Student: The target is an Aspergillus ADP-ribosylation protein, or possibly one domain of it: MHFPSITNLLLIALATWTAASPINLEKRGDIVVGFRRVSKEQAEEYNKKGLYFDHDFEMWGKQIGKGVYTSPSRDEYEQLSDPKNWYCVIKSPSHSFASIPKAWIPEKNPSNQKRLWNQLTESHIDEYVKGLGEDPDKALRLSIMPHGRDRTRTQMLIVPDLATHKHFSVRCYEKKEDVKEGRVDYGAWGVKGEKGT

The starting minibinder is: RDELIDEVIERYEDQPDEIFEDFFFDFMDFFSPYMQHGGHEEDNDILAGLDLDEDGIPSREEFFRAFREFMRRYLERQ

Here is the predicted structure of the unmutated complex.
């Protein structure tokens, strides 16, 4: 098992400390909260209408529920996406975003061992999020994004009730070079719940 | 490519239910990230249209028909 070095832990602590100080200055504007690759058609709708979730969409790939899945960086899942897809940046006002509850979704509920990932219904996730003291329809969900045996990546789901232009802005670009924003750090967001593998 | 897809179908279509079901869930677990994070929207429709039983498992005929079309489109994009 490879553990982070003391140097890596100190860099994380310094980033948190620095982010706390300069974040006071950035609380007045939008922050990047995620990235998404979508078809040209979807990108054009996002650019015109803002972020939304199509409630008529019968979504199959929903490891932690239905909604708008986001990645922590522009290129996080590049190999999975259609090469023609556009590159979208999702932002939120910093004060508003800080007030939205965030729940880490482990593979199993530690209280009762029910599986949370890849369930046909969301009843197990709903029970788990309520157990954290949060409304499952109004909390962002974060997890490992397993892909085969690769468990090194993470994701954030914007649940349908939060996937609106009231909470998030979106801008999509055809060329990846036009997305300059860097990786987001979920660790800075006060995510509730036990993080498991 | 079509030959590889047909070879996989031939290998799995006649296996016992347990093996078919394992293959189905392995396929879906492998491709869920693709469908969540920038897969082509039409690929989701191929899979979302399957009639699932109470255990969330489609008929073999429906699955392998969808599997063939899904994999053909996916591999052409690679």

Tutor: Every structure and outcome here comes from a computed prediction of the interface, not from measurement.

Student: The first step changes binder aspartate 29 to serine, histidine 37 to phenylalanine and glycine 49 to aspartate. What happens?

Tutor: His37 rests against the target's Tyr69, Thr70 and Tyr77 and hydrogen-bonds to its Gln155. Asp29 grazes target Gln63 and Asn118, and Gly49 has no lasting contact. Predicted affinity is about unchanged, so the starting design remains the incumbent. Phe37 loses the hydrogen bond but adds target Ser71 and Met145, perhaps an even trade. Ser29 makes only glancing contacts, and Asp49 none that persist.

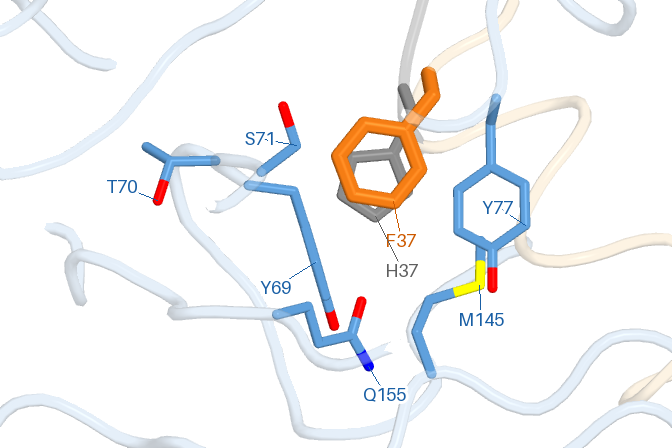
Histidine 37 to phenylalanine, with the old side chain gray, the new one orange, and target residues including Tyr69, Tyr77 and Gln155 blue. These views use one predicted model apiece and draw its polar contacts as dashes; only those that persist from model to model count as bonds in the text.

Student: What about valine 8 to threonine, histidine 40 to phenylalanine and leucine 47 to phenylalanine?

Tutor: Val8 is off the interface, while His40 and Leu47 just brush target Asp82 and Trp60, respectively. This design is predicted to bind better and becomes the incumbent. Phe40 now lies against Asp82 and Phe47 against Trp60, while Thr8 stays out of contact. Fuller aromatic packing may outweigh the hydrogen bonds lost by binder Asn44, but no single mutation can take the credit.

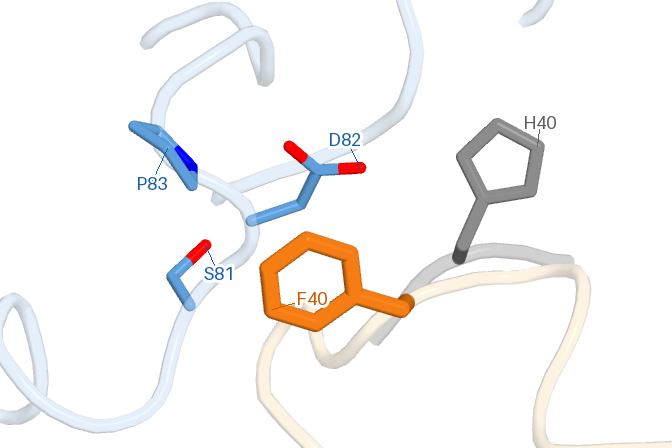
Histidine 40 to phenylalanine, beside target Ser81, Asp82 and Pro83.

Student: And phenylalanine 25 to leucine, in the second helix?

Tutor: Phe25 leans on target Arg115. The mutation is predicted to be harmless, and the incumbent stays. Leucine reaches the same arginine, suggesting that this contact needs no aromatic ring.

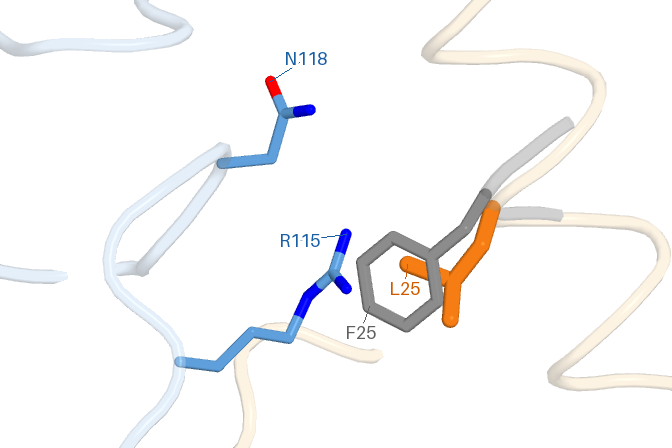
Phenylalanine 25 to leucine, near target Arg115 and Asn118.

Student: How does glycine 38 to phenylalanine fare, in the loop after that helix?

Tutor: The backbone of Gly38 hydrogen-bonds to target Ser81, Asp82 and Asn85. Predicted affinity falls, so glycine is kept. Phe38 meets target Tyr77, Leu80 and Ser81, but those hydrogen bonds disappear. Glycine can adopt backbone shapes that other residues find costly, which probably lets this loop fit closely.

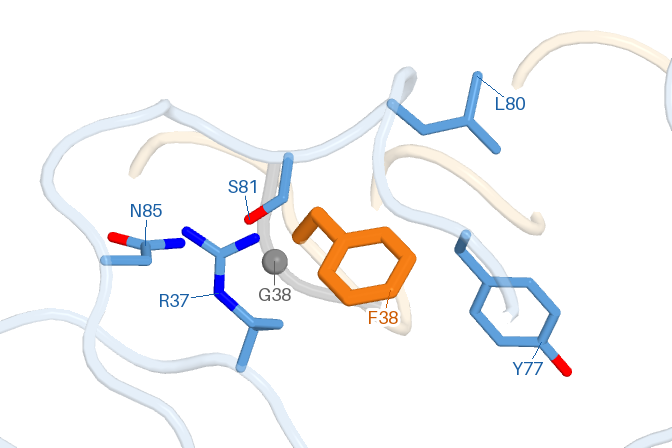
Glycine 38 to phenylalanine, with target Tyr77, Leu80, Ser81 and Asn85.

Student: What does glycine 39 to leucine do next door?

Tutor: Gly39 only skims target Leu80, Asp82 and Asn85. The design is predicted to bind about as well, and the incumbent stands. Leu39 settles against target Leu80, Ser81 and Asp82, while binder Gly38 loses its bonds to the latter two. The added packing may just offset that loss.

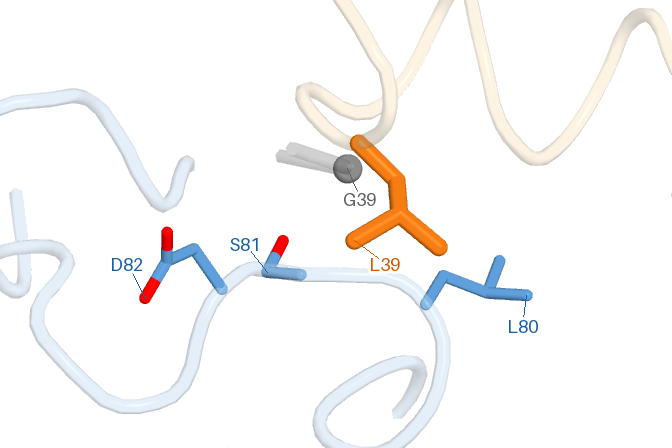
Glycine 39 to leucine, alongside target Leu80, Ser81 and Asp82.

Student: Suppose the mutation is phenylalanine 25 to tyrosine?

Tutor: Again the original ring sits on target Arg115. Predicted affinity holds steady, so Phe25 remains. Tyrosine keeps that contact, and its hydroxyl apparently finds no new partner.

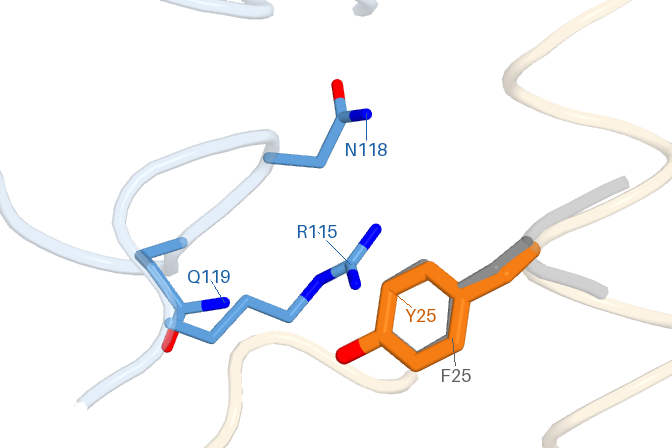
Phenylalanine 25 to tyrosine, near target Arg115, Asn118 and Gln119.

Student: What comes of aspartate 55 to serine?

Tutor: Asp55, in a loop, has only faint contact with target Gln119. The swap is predicted to be harmless but is not carried forward. Ser55 grazes target Asn118 and Gln119, so neither side chain seems to contribute much.

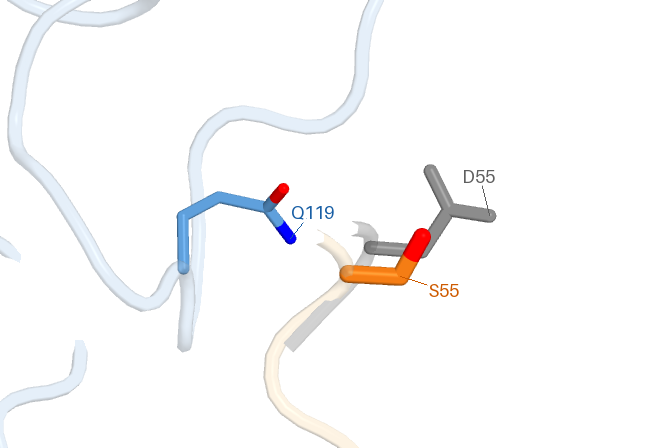
Aspartate 55 to serine, near target Gln119.

Student: And glycine 38 to histidine?

Tutor: Gly38 has its backbone bonds to target Ser81, Asp82 and Asn85. This design is predicted to bind worse and is set aside. His38 loses them and merely brushes target Arg37 and Asn85. A polar ring and a nonpolar ring both disrupt the same bonds, which points to bulk or backbone shape as the problem.

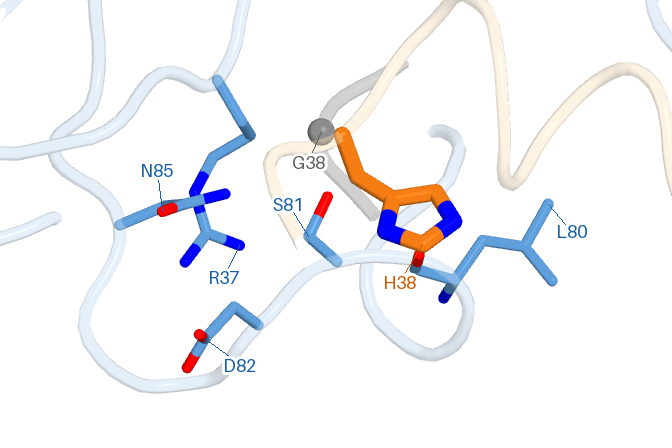
Glycine 38 to histidine, with target Arg37, Ser81, Asp82 and Asn85.

Student: What happens with proline 33 to alanine?

Tutor: Pro33, within the second helix, contacts target Met145. Predicted affinity rises, making this the incumbent. Ala33 keeps that contact. Binder Phe31 gains target Trp60 and Gly61, although binder Phe27 leaves Trp60 and binder Phe30 loses a hydrogen bond to target His147. Alanine restores the backbone amide hydrogen that proline lacks, so the helix may settle more favorably.

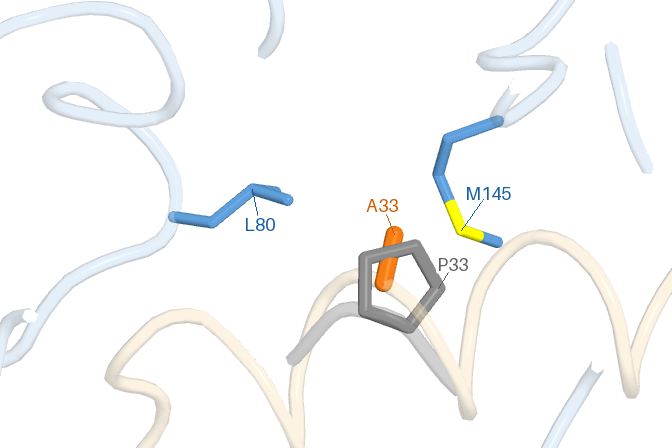
Proline 33 to alanine, with the old binder laid onto the new pose near target Leu80 and Met145.

Student: How about phenylalanine 23 to leucine, earlier in that helix?

Tutor: Phe23 makes no sustained contact with the target. The mutation is predicted to be harmful and is dropped. Leu23 makes none either, so the contacts don't explain the result. The ring might support the binder's own fold.

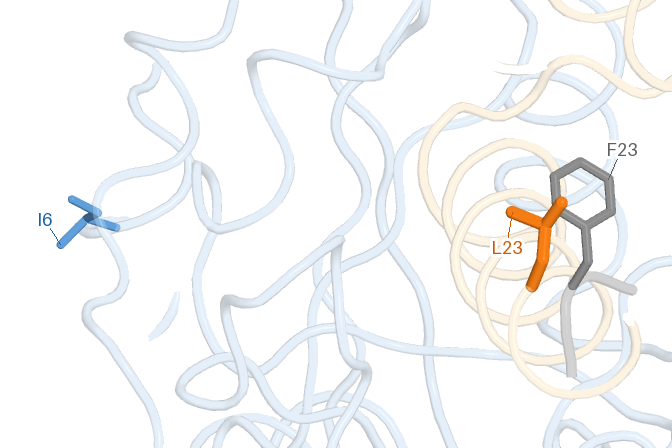
Phenylalanine 23 to leucine, with target Ile6.

Student: The next step combines phenylalanine 27 to leucine, asparagine 44 to valine and glutamine 78 to lysine. What follows?

Tutor: Asn44, in the third helix, touches target Phe57 and Met59 and hydrogen-bonds to the backbone of target Trp60. Phe27 and Gln78 have no stable target partners. Predicted affinity falls sharply, and the incumbent stays. Val44 lies along target Phe57, Glu58 and Met59, but its side chain cannot hydrogen-bond. Leu27 remains out of contact, Lys78 bonds to the backbone of target Gln79, and binder Phe31 loses target Trp60 and Gly61. Losing the asparagine's bond or altering internal packing could matter, but the mutations cannot be separated.

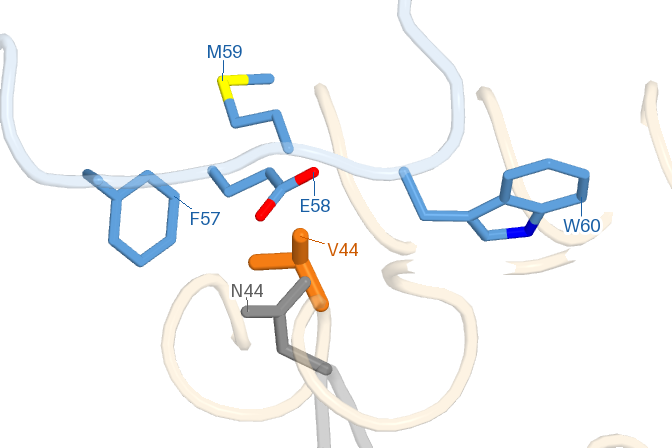
Asparagine 44 to valine, beside target Phe57, Glu58, Met59 and Trp60.

Student: What about glutamate 54 to lysine?

Tutor: Glu54 is a loop residue with no regular target contact. The variant is predicted to bind worse, so glutamate stays. Lys54 scarcely reaches target Leu120, and binder Phe25 loses target Asn118. Reversing the charge may be unfavorable in a loop near target Arg115, though no direct contact shows this.

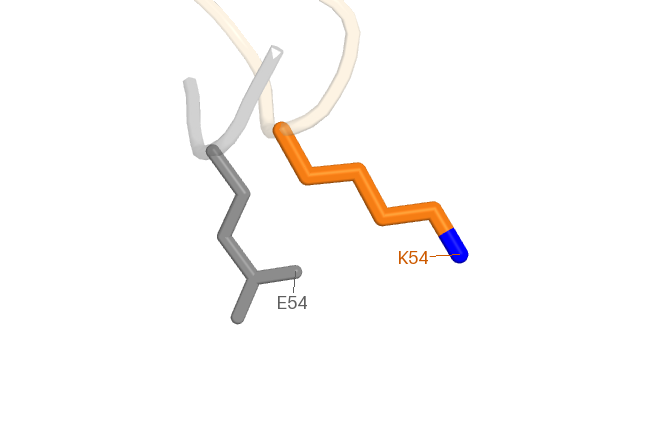
Glutamate 54 to lysine, with no target residue close enough to draw.

Student: And glutamine 15 to tryptophan?

Tutor: Gln15 lies off the interface, between the first two helices. Predicted affinity falls a long way, and the mutation is discarded. Trp15 is also off the interface, yet binder Phe25 and Asp29 lose target Asn118, and binder Ser32 stops packing against target Gly61. The bulky ring might shift the helices, but local contacts offer no explanation.

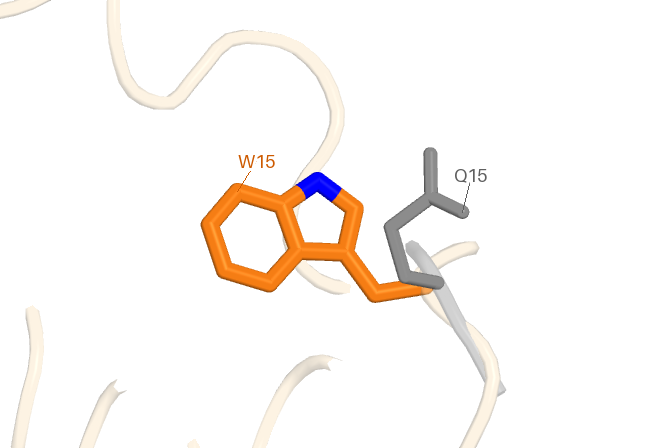
Glutamine 15 to tryptophan, with the old binder laid onto the new pose and no target residue close enough to draw.

Student: How does aspartate 29 to asparagine turn out?

Tutor: In the incumbent's second helix, Asp29 hydrogen-bonds to target Asn118 and rests on target Pro146. The mutation is predicted to be helpful, giving a new incumbent. Asn29 keeps both contacts, while binder Glu41 gains target Met59 and binder Leu52 gains target Gln119, with some losses elsewhere. A neutral amide may be easier to bury than a charge. Serine, tried earlier with other mutations, is also neutral but may be too short to make these contacts.

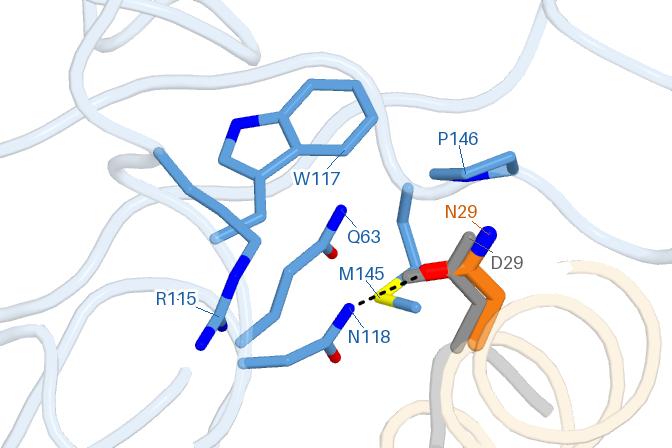
Aspartate 29 to asparagine, among target residues including Gln63, Asn118 and Pro146.

Student: What about phenylalanine 25 to tryptophan, aspartate 45 to glutamate and alanine 48 to valine together?

Tutor: Phe25 lies against target Arg115 and Asn118. In the third helix, Asp45 has no lasting contact and Ala48 grazes target Trp60. The combination is predicted to bind worse, so the incumbent holds. Trp25 only brushes its two partners, while Glu45 and Val48 add no contacts. Tryptophan may be too large where leucine and tyrosine fit, though its effect is not isolated.

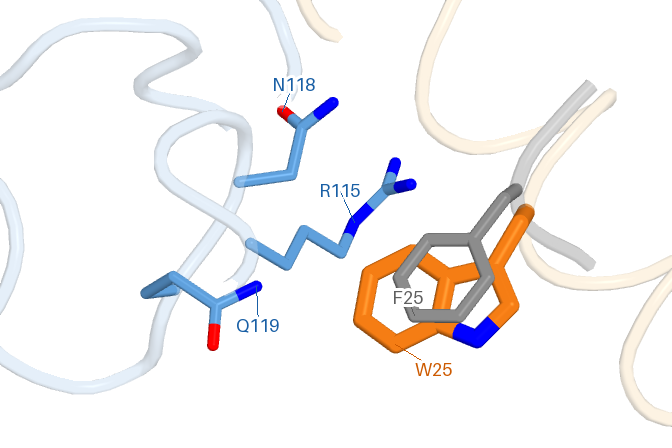
Phenylalanine 25 to tryptophan, near target Arg115, Asn118 and Gln119.

Student: Which design is best overall?

Tutor: The incumbent, predicted with a confident interface to bind far better than the start, is: RDELIDETIERYEDQPDEIFEDFFFDFMNFFSAYMQHGGFEEDNDIFAGLDLDEDGIPSREEFFRAFREFMRRYLERQ

It carries valine 8 to threonine, aspartate 29 to asparagine, proline 33 to alanine, histidine 40 to phenylalanine and leucine 47 to phenylalanine.

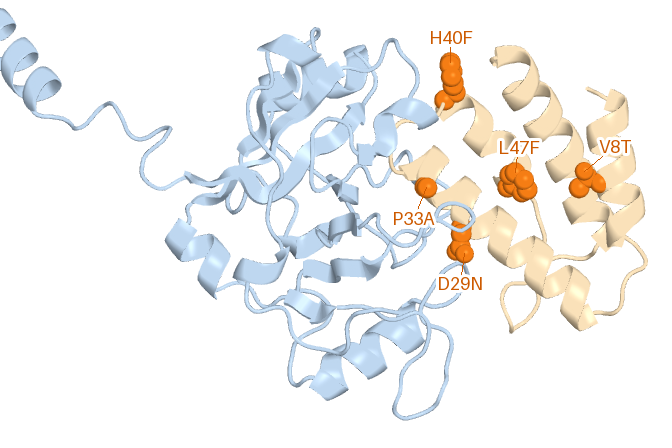
The whole final complex, with the target pale blue, the binder pale orange and side chains that differ from the start as orange spheres.

Student: So what does this target want from a binder?

Tutor: The predictions favor hydrophobic side chains around target Trp60, supplied by binder Met28, Phe31 and Phe47, with binder Asn44 bonding to that tryptophan's backbone. Along the second helix, they prefer alanine to proline at 33, against target Met145, and asparagine to aspartate at 29, beside target Asn118. Position 25 accepts phenylalanine, leucine or tyrosine against target Arg115.

In the binder's following loop, a ring at 37 sits against target Tyr69 and Tyr77, Phe40 covers target Asp82, and glycine is favored at 38, probably for the backbone hydrogen bonds it allows.

The predictions argue against bulky residues at 38 and, less certainly, tryptophan at 25 or valine at 44. They also disfavor tryptophan at 15, leucine at 23 and lysine at 54, so a position outside the interface is not automatically free to change.